# Fitting a nanobody to a YlbF family regulator

A tyrosine sits beside valines and leucines on the helical surface of this target, a YlbF family regulator, with charged side chains nearby. The binder is a nanobody with three binding loops, CDR1 to CDR3. All structures and binding effects here are model predictions, so experiments might show something different.

Target sequence: MSQSDAIGQKTRELCETILEDAGFKSAQQRIQAFLEDEKARTQYEEVVRLGQSLRRKQQFGEPLSEEEIEQFEKAREELLANEVARGFLDAQTELEEMRQAIQQQVALTMELGRMPTREDMDGCGCGSGCGCH

Starting nanobody: EVQLVESGGGLVQPGGSLRLSCTASGMLLGMFDVGWYRQAPGNQRELAATITATGSIKYADSVKGRFTISRDKNTVYLQMNSLKPEDTAVYYCHLIDQFGLFSLEHYWGQGTQVTVSS

Predicted structure:
């Protein structure tokens, strides 16, 4: 039909390859285990709540109390001692790195009009999978 | 808005050491994945080292064994030993907000210069 059909087909094939990737499957399993673990979810939500409160104070120039900082760090330590929660956090990082690598290659190909080299990919400067702007 | 401050750069002879620091002025870094990147004159920015919120560490091959990344409550460090002229670059701190309500936000510092020269 058209060249857009060919690109669509290859994109679908890429997605199928992602779904079969062992790293992707492992990450999904860890995320699912986290979603089914009430203790891990509660611990994660507590860290987020405490962290957001501290970030809000920093944003408005308010002093951070030693008690609030200690509370956050204790909650964070408890979260990181939970293997299900660690698995979730690691899985998020791994999936973001995969997503960024794919996005970067596609974006650079379109920008450069040629296949990106390793140097092109490294030049984006995105270590944890950030988008290059 | 998150603001990052890199420090610890300077001029050093080959074989010397420097320790870089990255802080977000009062911010707790436990919620972030943190990376050190560098950009030499005429080159593209490249990853040197990362430490995730869970403590997992990775190094670029070019610095492995010579650089050590570590963190405490509000500071991430990059210890650079056995420095070579090819390590000359501007070093940037990069943060990803892992806990920002499942939205991975990215932050960059302004950089600190490292010069390795005899």
């Amino acid at each position: 039909m058209s060249q857009s059909d060919a690109i669509g087909q290859k994109t679908r094939e890429l997605c199928e390859t992602i779904l079969e990737d062992a790293g992707f499957k492992s990450a999904q399993q860890r995320i699912q285990a986290f979603l089914e673990d009430e203790k891990a979810r509660t611990q994660y939500e507590e860290v987020v709540r405490l962290g957001q409160s501290l970030r809000r104070k920093q944003q408005f120039g308010e002093p951070l109390s030693e008690e609030e900082i200690e509370q956050f760090e204790k909650a964070r330590e408890e979260l990181l001692a939970n293997e299900v929660a660690r698995g979730f956090l690691d899985a998020q990082t791994e999936l973001e790195e995969m997503r960024q690598a794919i996005q970067q290659q596609v974006a650079l190909t379109m920008e450069l009009g040629r296949m990106p080299t390793r140097e092109d990919m490294d030049g984006c400067g995105c270590g944890s999978g950030c988008g290059c702007h | 808005e998150v603001q990052l401050v890199e420090s610890g750069g300077g001029l050093v002879q080959p074989g010397g050491s420097l320790r870089l620091s990255c802080t977000a002025s009062g911010m707790l870094l436990g919620m972030f994945d943190v990376g050190w990147y560098r950009q030499a004159p005429g080159n593209q920015r490249e990853l040197a080292a990362t430490i995730t919120a869970t403590g997992s560490i990775k190094y670029a091959d070019s610095v492995k064994g010579r650089f050590t990344i570590s963190r405490d409550k509000n500071t991430v460090y990059l210890q650079m030993n056995s420095l070579k002229p090819e390590d000359t670059a501007v070093y940037y701190c990069h943060l990803i907000d892992q806990f920002g309500l499942f939205s991975l936000e990215h932050y960059w510092g302004q950089g600190t210069q490292v010069t390795v020269s005899s």

Numbering runs sequentially along each chain rather than following an antibody scheme. Each step makes substitutions in the reference, the best binder so far.

## G30->D and S56->K

Problem: How does predicted binding shift, if at all, with G30->D and S56->K?

Solution: It shifts sharply upward, and this variant becomes the reference. In CDR1, G30 only grazes target R76, whereas D30 forms a salt bridge and backbone hydrogen bond with it, despite lying near the target's acidic E73. In CDR2, K56 turns a faint contact with target D90 into packing and a salt bridge. Charge pairing plausibly helps, though neither substitution is tested alone.

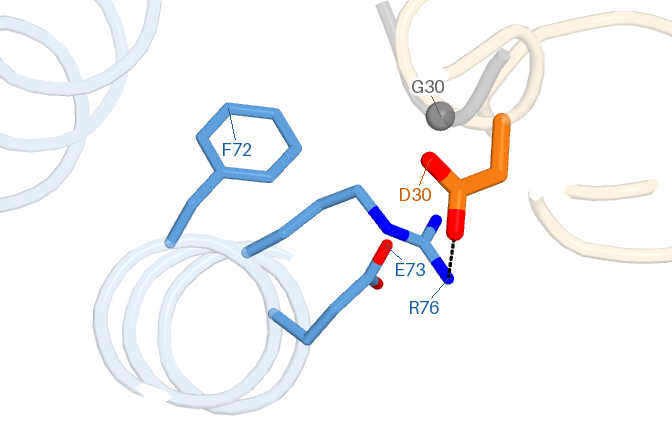
G30->D beside target F72, E73 and R76, with the old side chain gray, the new one orange and target residues blue. Throughout, dashed lines are the polar contacts of just the one model drawn; the text counts only contacts that most of the models share.

## D33->S and T54->R

Problem: Would D33->S and T54->R disrupt modelled binding?

Solution: Yes, severely, and no reliable pose emerges. In the reference, CDR1's D33 hydrogen-bonds to target T93, while CDR2's T54 nestles against target R86, L89 and D90, hydrogen-bonding to R86 and D90. Serine may fall short of its partner, and arginine may crowd the site or repel R86.

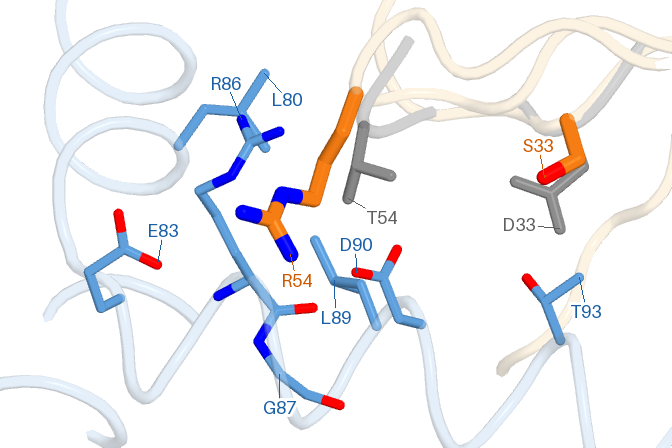
T54->R and D33->S laid onto the earlier pose, near target R86, L89, D90 and T93.

## K58->H, I96->H and G100->I

Problem: How does the variant with K58->H, I96->H and G100->I compare with the reference?

Solution: It is predicted to underperform badly, with no dependable pose. Histidine probably forfeits the salt bridge from CDR2's K58 to target E97. In CDR3, I96 and G100 only brush target E96 and Y44, respectively, so their substitutions may instead disturb the loop's shape.

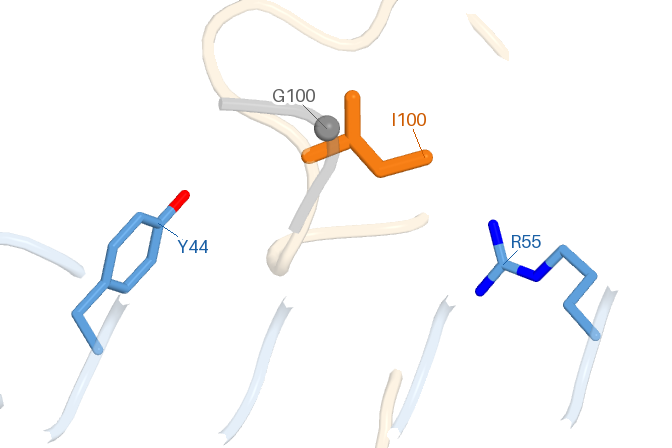
G100->I with target Y44 and R55.

## T54->D and F99->L

Problem: Is the variant with T54->D and F99->L predicted to bind worse than the reference?

Solution: Yes, far worse, and its placement is uncertain. CDR3's F99 lies against a hydrophobic patch of target Y44, V47, V48, L79 and L89, which the smaller leucine may cover poorly. Aspartate at 54 would also put a negative charge beside target D90, threonine's hydrogen-bond partner.

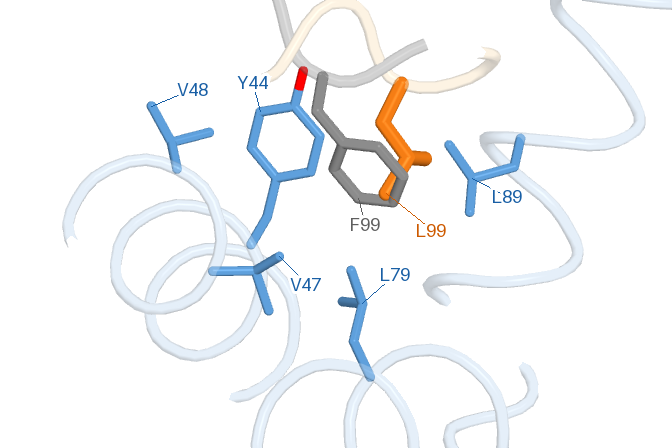
F99->L among target Y44, V47, V48, L79 and L89.

## Q98->E and F102->Q

Problem: In which direction do Q98->E and F102->Q push predicted binding?

Solution: Steeply downward. In CDR3, E98 keeps glutamine's hydrogen bonds to target Y44 and T93 but loses those to Q92 and the L89 backbone, along with packing on L89. Glutamate lacks the amide hydrogen donor, which may explain this. Position 102 gives up only a glancing contact with target Q92.

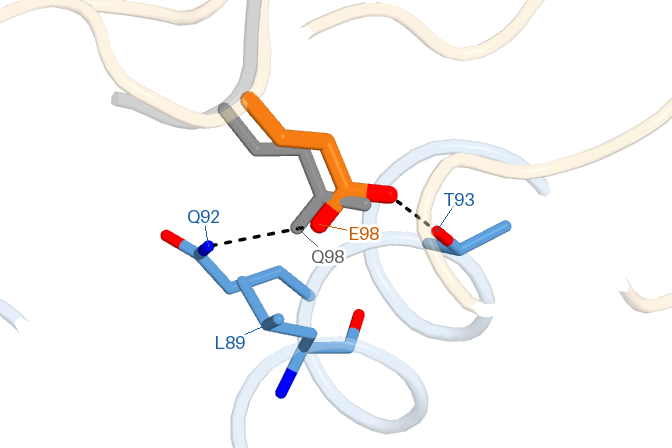
Q98->E with target L89, Q92 and T93.

## A53->V and E105->P

Problem: Do A53->V and E105->P make a stronger or weaker binder?

Solution: Stronger, by prediction, and both carry forward. CDR2's A53 skims target R76 and L80, while the larger valine packs against target L89, plausibly extending the hydrophobic contact. CDR3 position 105 has no steady partner in either design, so any contribution from proline is probably indirect.

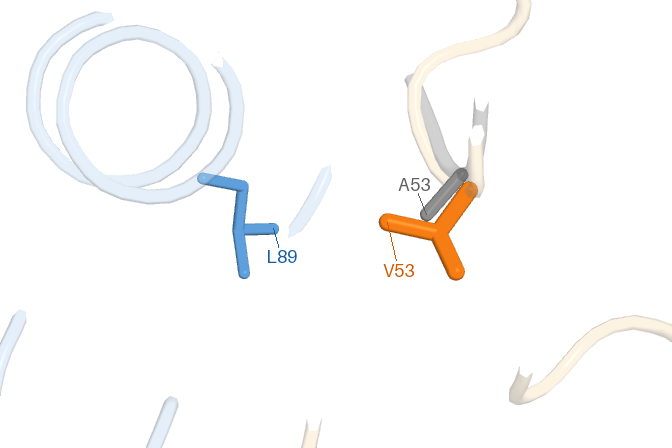
A53->V beside target L89.

## G26->D and F102->T

Problem: What shift in binding, if any, is expected from G26->D and F102->T?

Solution: A downward one. CDR1 position 26 stays at the fringe of target Q58 and L64, so its new charge finds no partner. F102 now rests on target R55, and the smaller threonine hardly reaches it. That loss may matter, as may binder M27 parting from target L54.

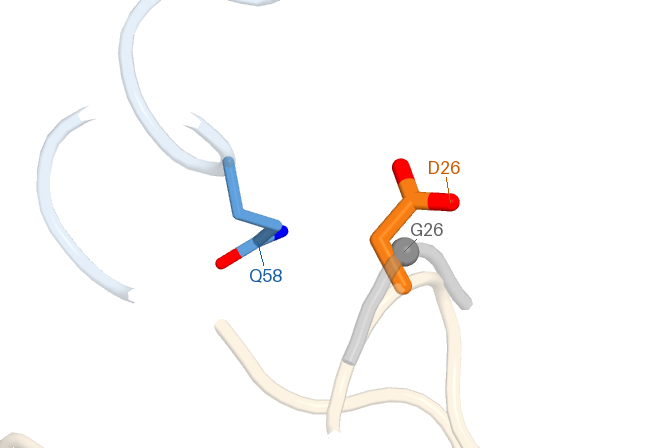
G26->D near target Q58.

## G26->K, F99->A and F102->L

Problem: Would G26->K, F99->A and F102->L disrupt predicted binding?

Solution: Yes, drastically, leaving no trustworthy pose. Alanine removes the ring that covers target Y44, V47, V48 and L79, and leucine replaces the ring against target R55. Lost packing seems a likelier cause than lysine at the peripheral position 26.

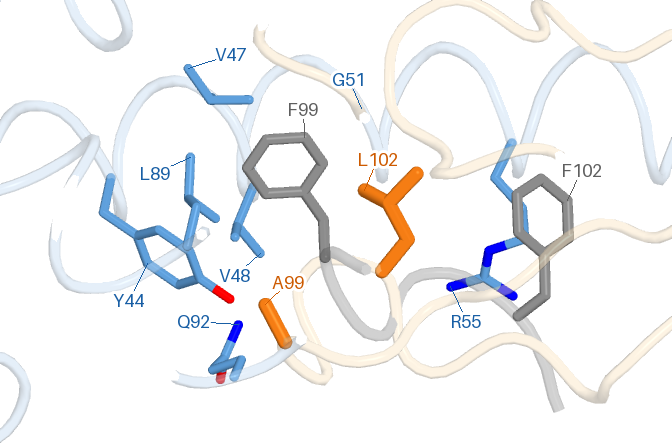
F99->A and F102->L laid onto the earlier pose, near target Y44, V47, V48, R55 and L89.

## G26->L and F99->L

Problem: How do G26->L and F99->L fare against the reference?

Solution: The variant is expected to underperform it. L26 gains packing on target Q58, but neighboring M27 loses its hold on target L54 and Q58. L99 keeps target Y44 while letting go of V47, V48 and L79, suggesting that leucine is too small for this patch.

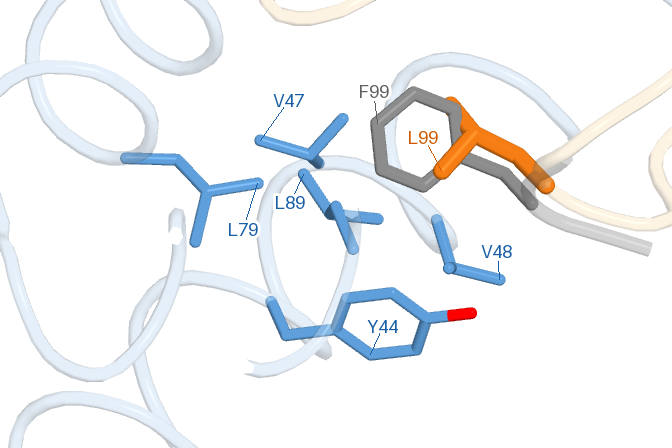
F99->L with target Y44, V47, V48, L79 and L89.

## D30->P, Q98->P and L101->R

Problem: Is modelled binding worse with D30->P, Q98->P and L101->R?

Solution: Yes, much worse, and the pose moves. P30 still touches target R76 but loses the salt bridge, and P98 loses the hydrogen bond to the target's L89 backbone. CDR3's L101 packs against target V48, G51 and Q52 and has a backbone hydrogen bond to R55. Arginine holds none of these, perhaps repelled by R55.

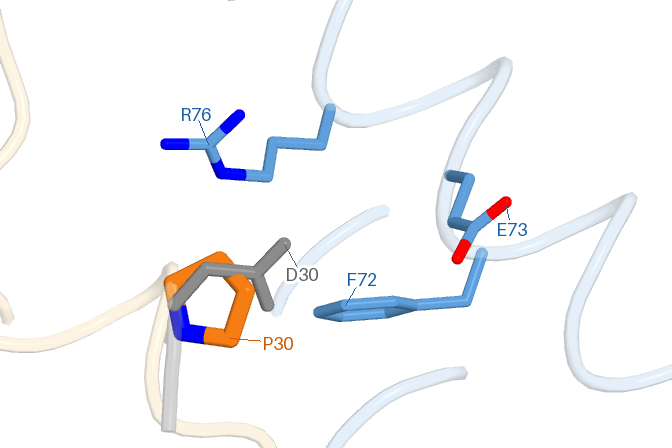
D30->P beside target F72, E73 and R76.

## T54->V, F99->M and L101->F

Problem: Which way do T54->V, F99->M and L101->F push computed binding?

Solution: Far downward, with no settled pose. Valine resembles threonine in shape but has no hydroxyl to offer target D90. Flexible methionine may replace the ring beside target Y44 poorly, and phenylalanine at 101 may crowd target V48 and G51.

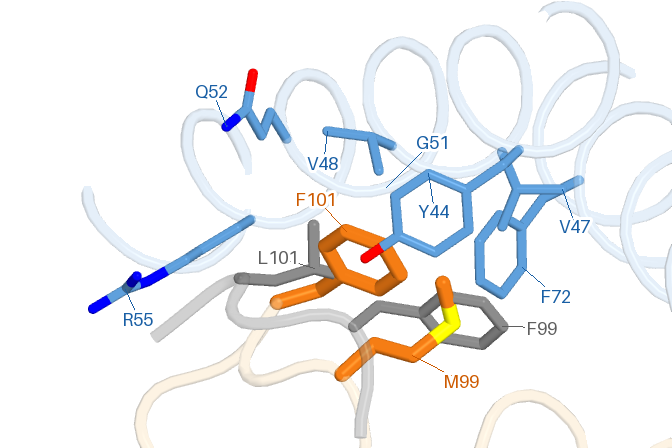
L101->F and F99->M near target Y44, V47, V48, G51, Q52 and R55.

## T54->I, F99->M and F102->W

Problem: Is the variant with T54->I, F99->M and F102->W stronger or weaker than the reference?

Solution: It is predicted to be much weaker, and its position is unresolved. Isoleucine also lacks a hydroxyl for target D90, methionine again replaces the ring in the hydrophobic patch, and tryptophan adds bulk beside target R55. Any of these could be responsible.

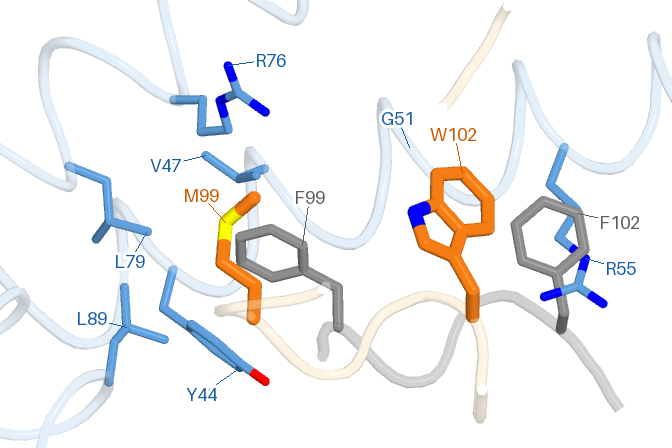
F99->M and F102->W near target Y44, V47, R55, L79 and L89.

## G26->W and V53->W

Problem: Does predicted binding shift with G26->W and V53->W?

Solution: It drops steeply, and no credible pose appears. Tryptophan may be too large for valine's place against target L89. At 26, a bulky ring replaces a glycine that scarcely meets the target and could distort CDR1.

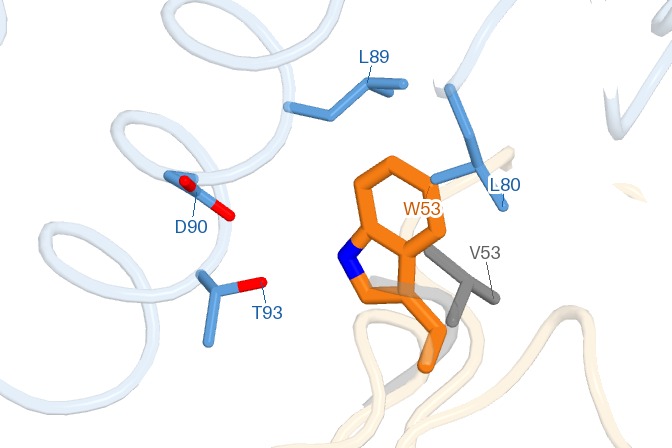
V53->W among target L80, L89, D90 and T93.

## D30->G, G100->T and L101->G

Problem: Would D30->G, G100->T and L101->G disrupt binding?

Solution: No, they are predicted to enhance it, and this variant becomes the reference. G30 surrenders the salt bridge to target R76 but also removes the like charge near E73. T100 lightly touches target V48 and R55, where glycine had no steady contact. G101 abandons leucine's contacts and just grazes target Y44.

These local changes do not explain the gain. The loops may settle differently, since binder L28 gains packing on target L54 and binder M31 on G51 and R55, although F102 leaves R55.

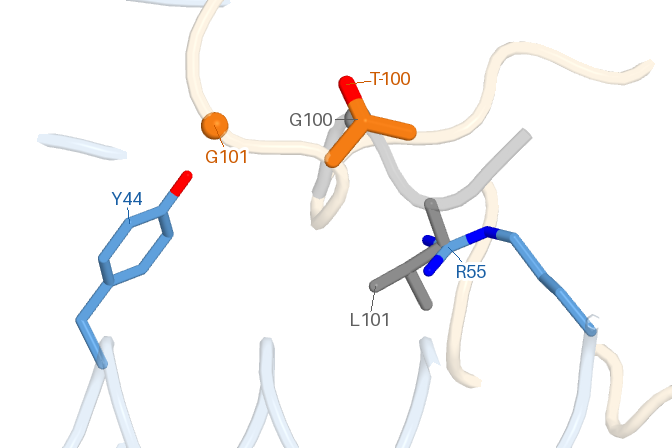
L101->G and G100->T near target Y44 and R55, with the old binder laid onto the new pose.

## K56->R, Q98->R and G101->L

Problem: How does the variant with K56->R, Q98->R and G101->L measure up to the reference?

Solution: It is predicted to fall short. R56 trades lysine's packing and salt bridge with target D90 for bridges to E94 and E97. R98 keeps a hydrogen bond to target Q92 and adds others to T93 and the L89 backbone, while L101 regains target V48. However, binder D33 loses target T93 and binder V53 loses target L89, so the longer arginines may displace useful neighbors.

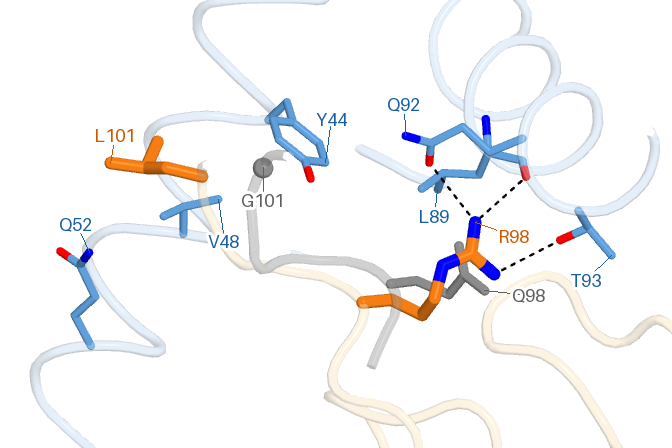
Q98->R and G101->L near target Y44, V48, L89, Q92 and T93.

## What this target wants

The best design comes from the step combining D30->G, G100->T and L101->G. It differs from the start by A53->V, S56->K, G100->T, L101->G and E105->P, and is predicted to bind far better, with a confidently modelled interface.

Final nanobody: EVQLVESGGGLVQPGGSLRLSCTASGMLLGMFDVGWYRQAPGNQRELAATITVTGKIKYADSVKGRFTISRDKNTVYLQMNSLKPEDTAVYYCHLIDQFTGFSLPHYWGQGTQVTVSS

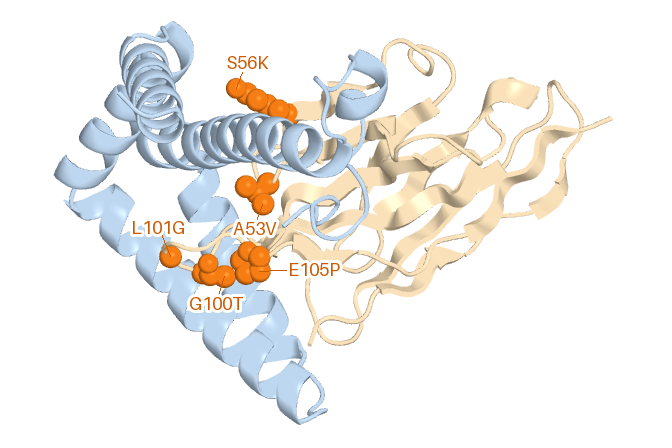
The final complex, with the target pale blue, the binder pale orange and side chains that differ from the start as orange spheres.

The predictions favor an aromatic F99 against target Y44, V47, L79 and L89, with hydrophobic M27, L28 and M31 covering the area around target L54 and F72. In CDR2, they favor compact V53 on target L89, then hydroxyl-bearing T54 and positive K56 at target D90. Polar support comes from binder D33 to target T93, binder D97 to target R55 and binder Q98 to target Q92. Neither a salt bridge from binder position 30 nor a large side chain at 101 appears necessary.

The predictions discourage replacing binder T54, Q98 or F99, putting tryptophan at 53, or enlarging G26. Every step combines substitutions, so these preferences are inferences from groups of changes.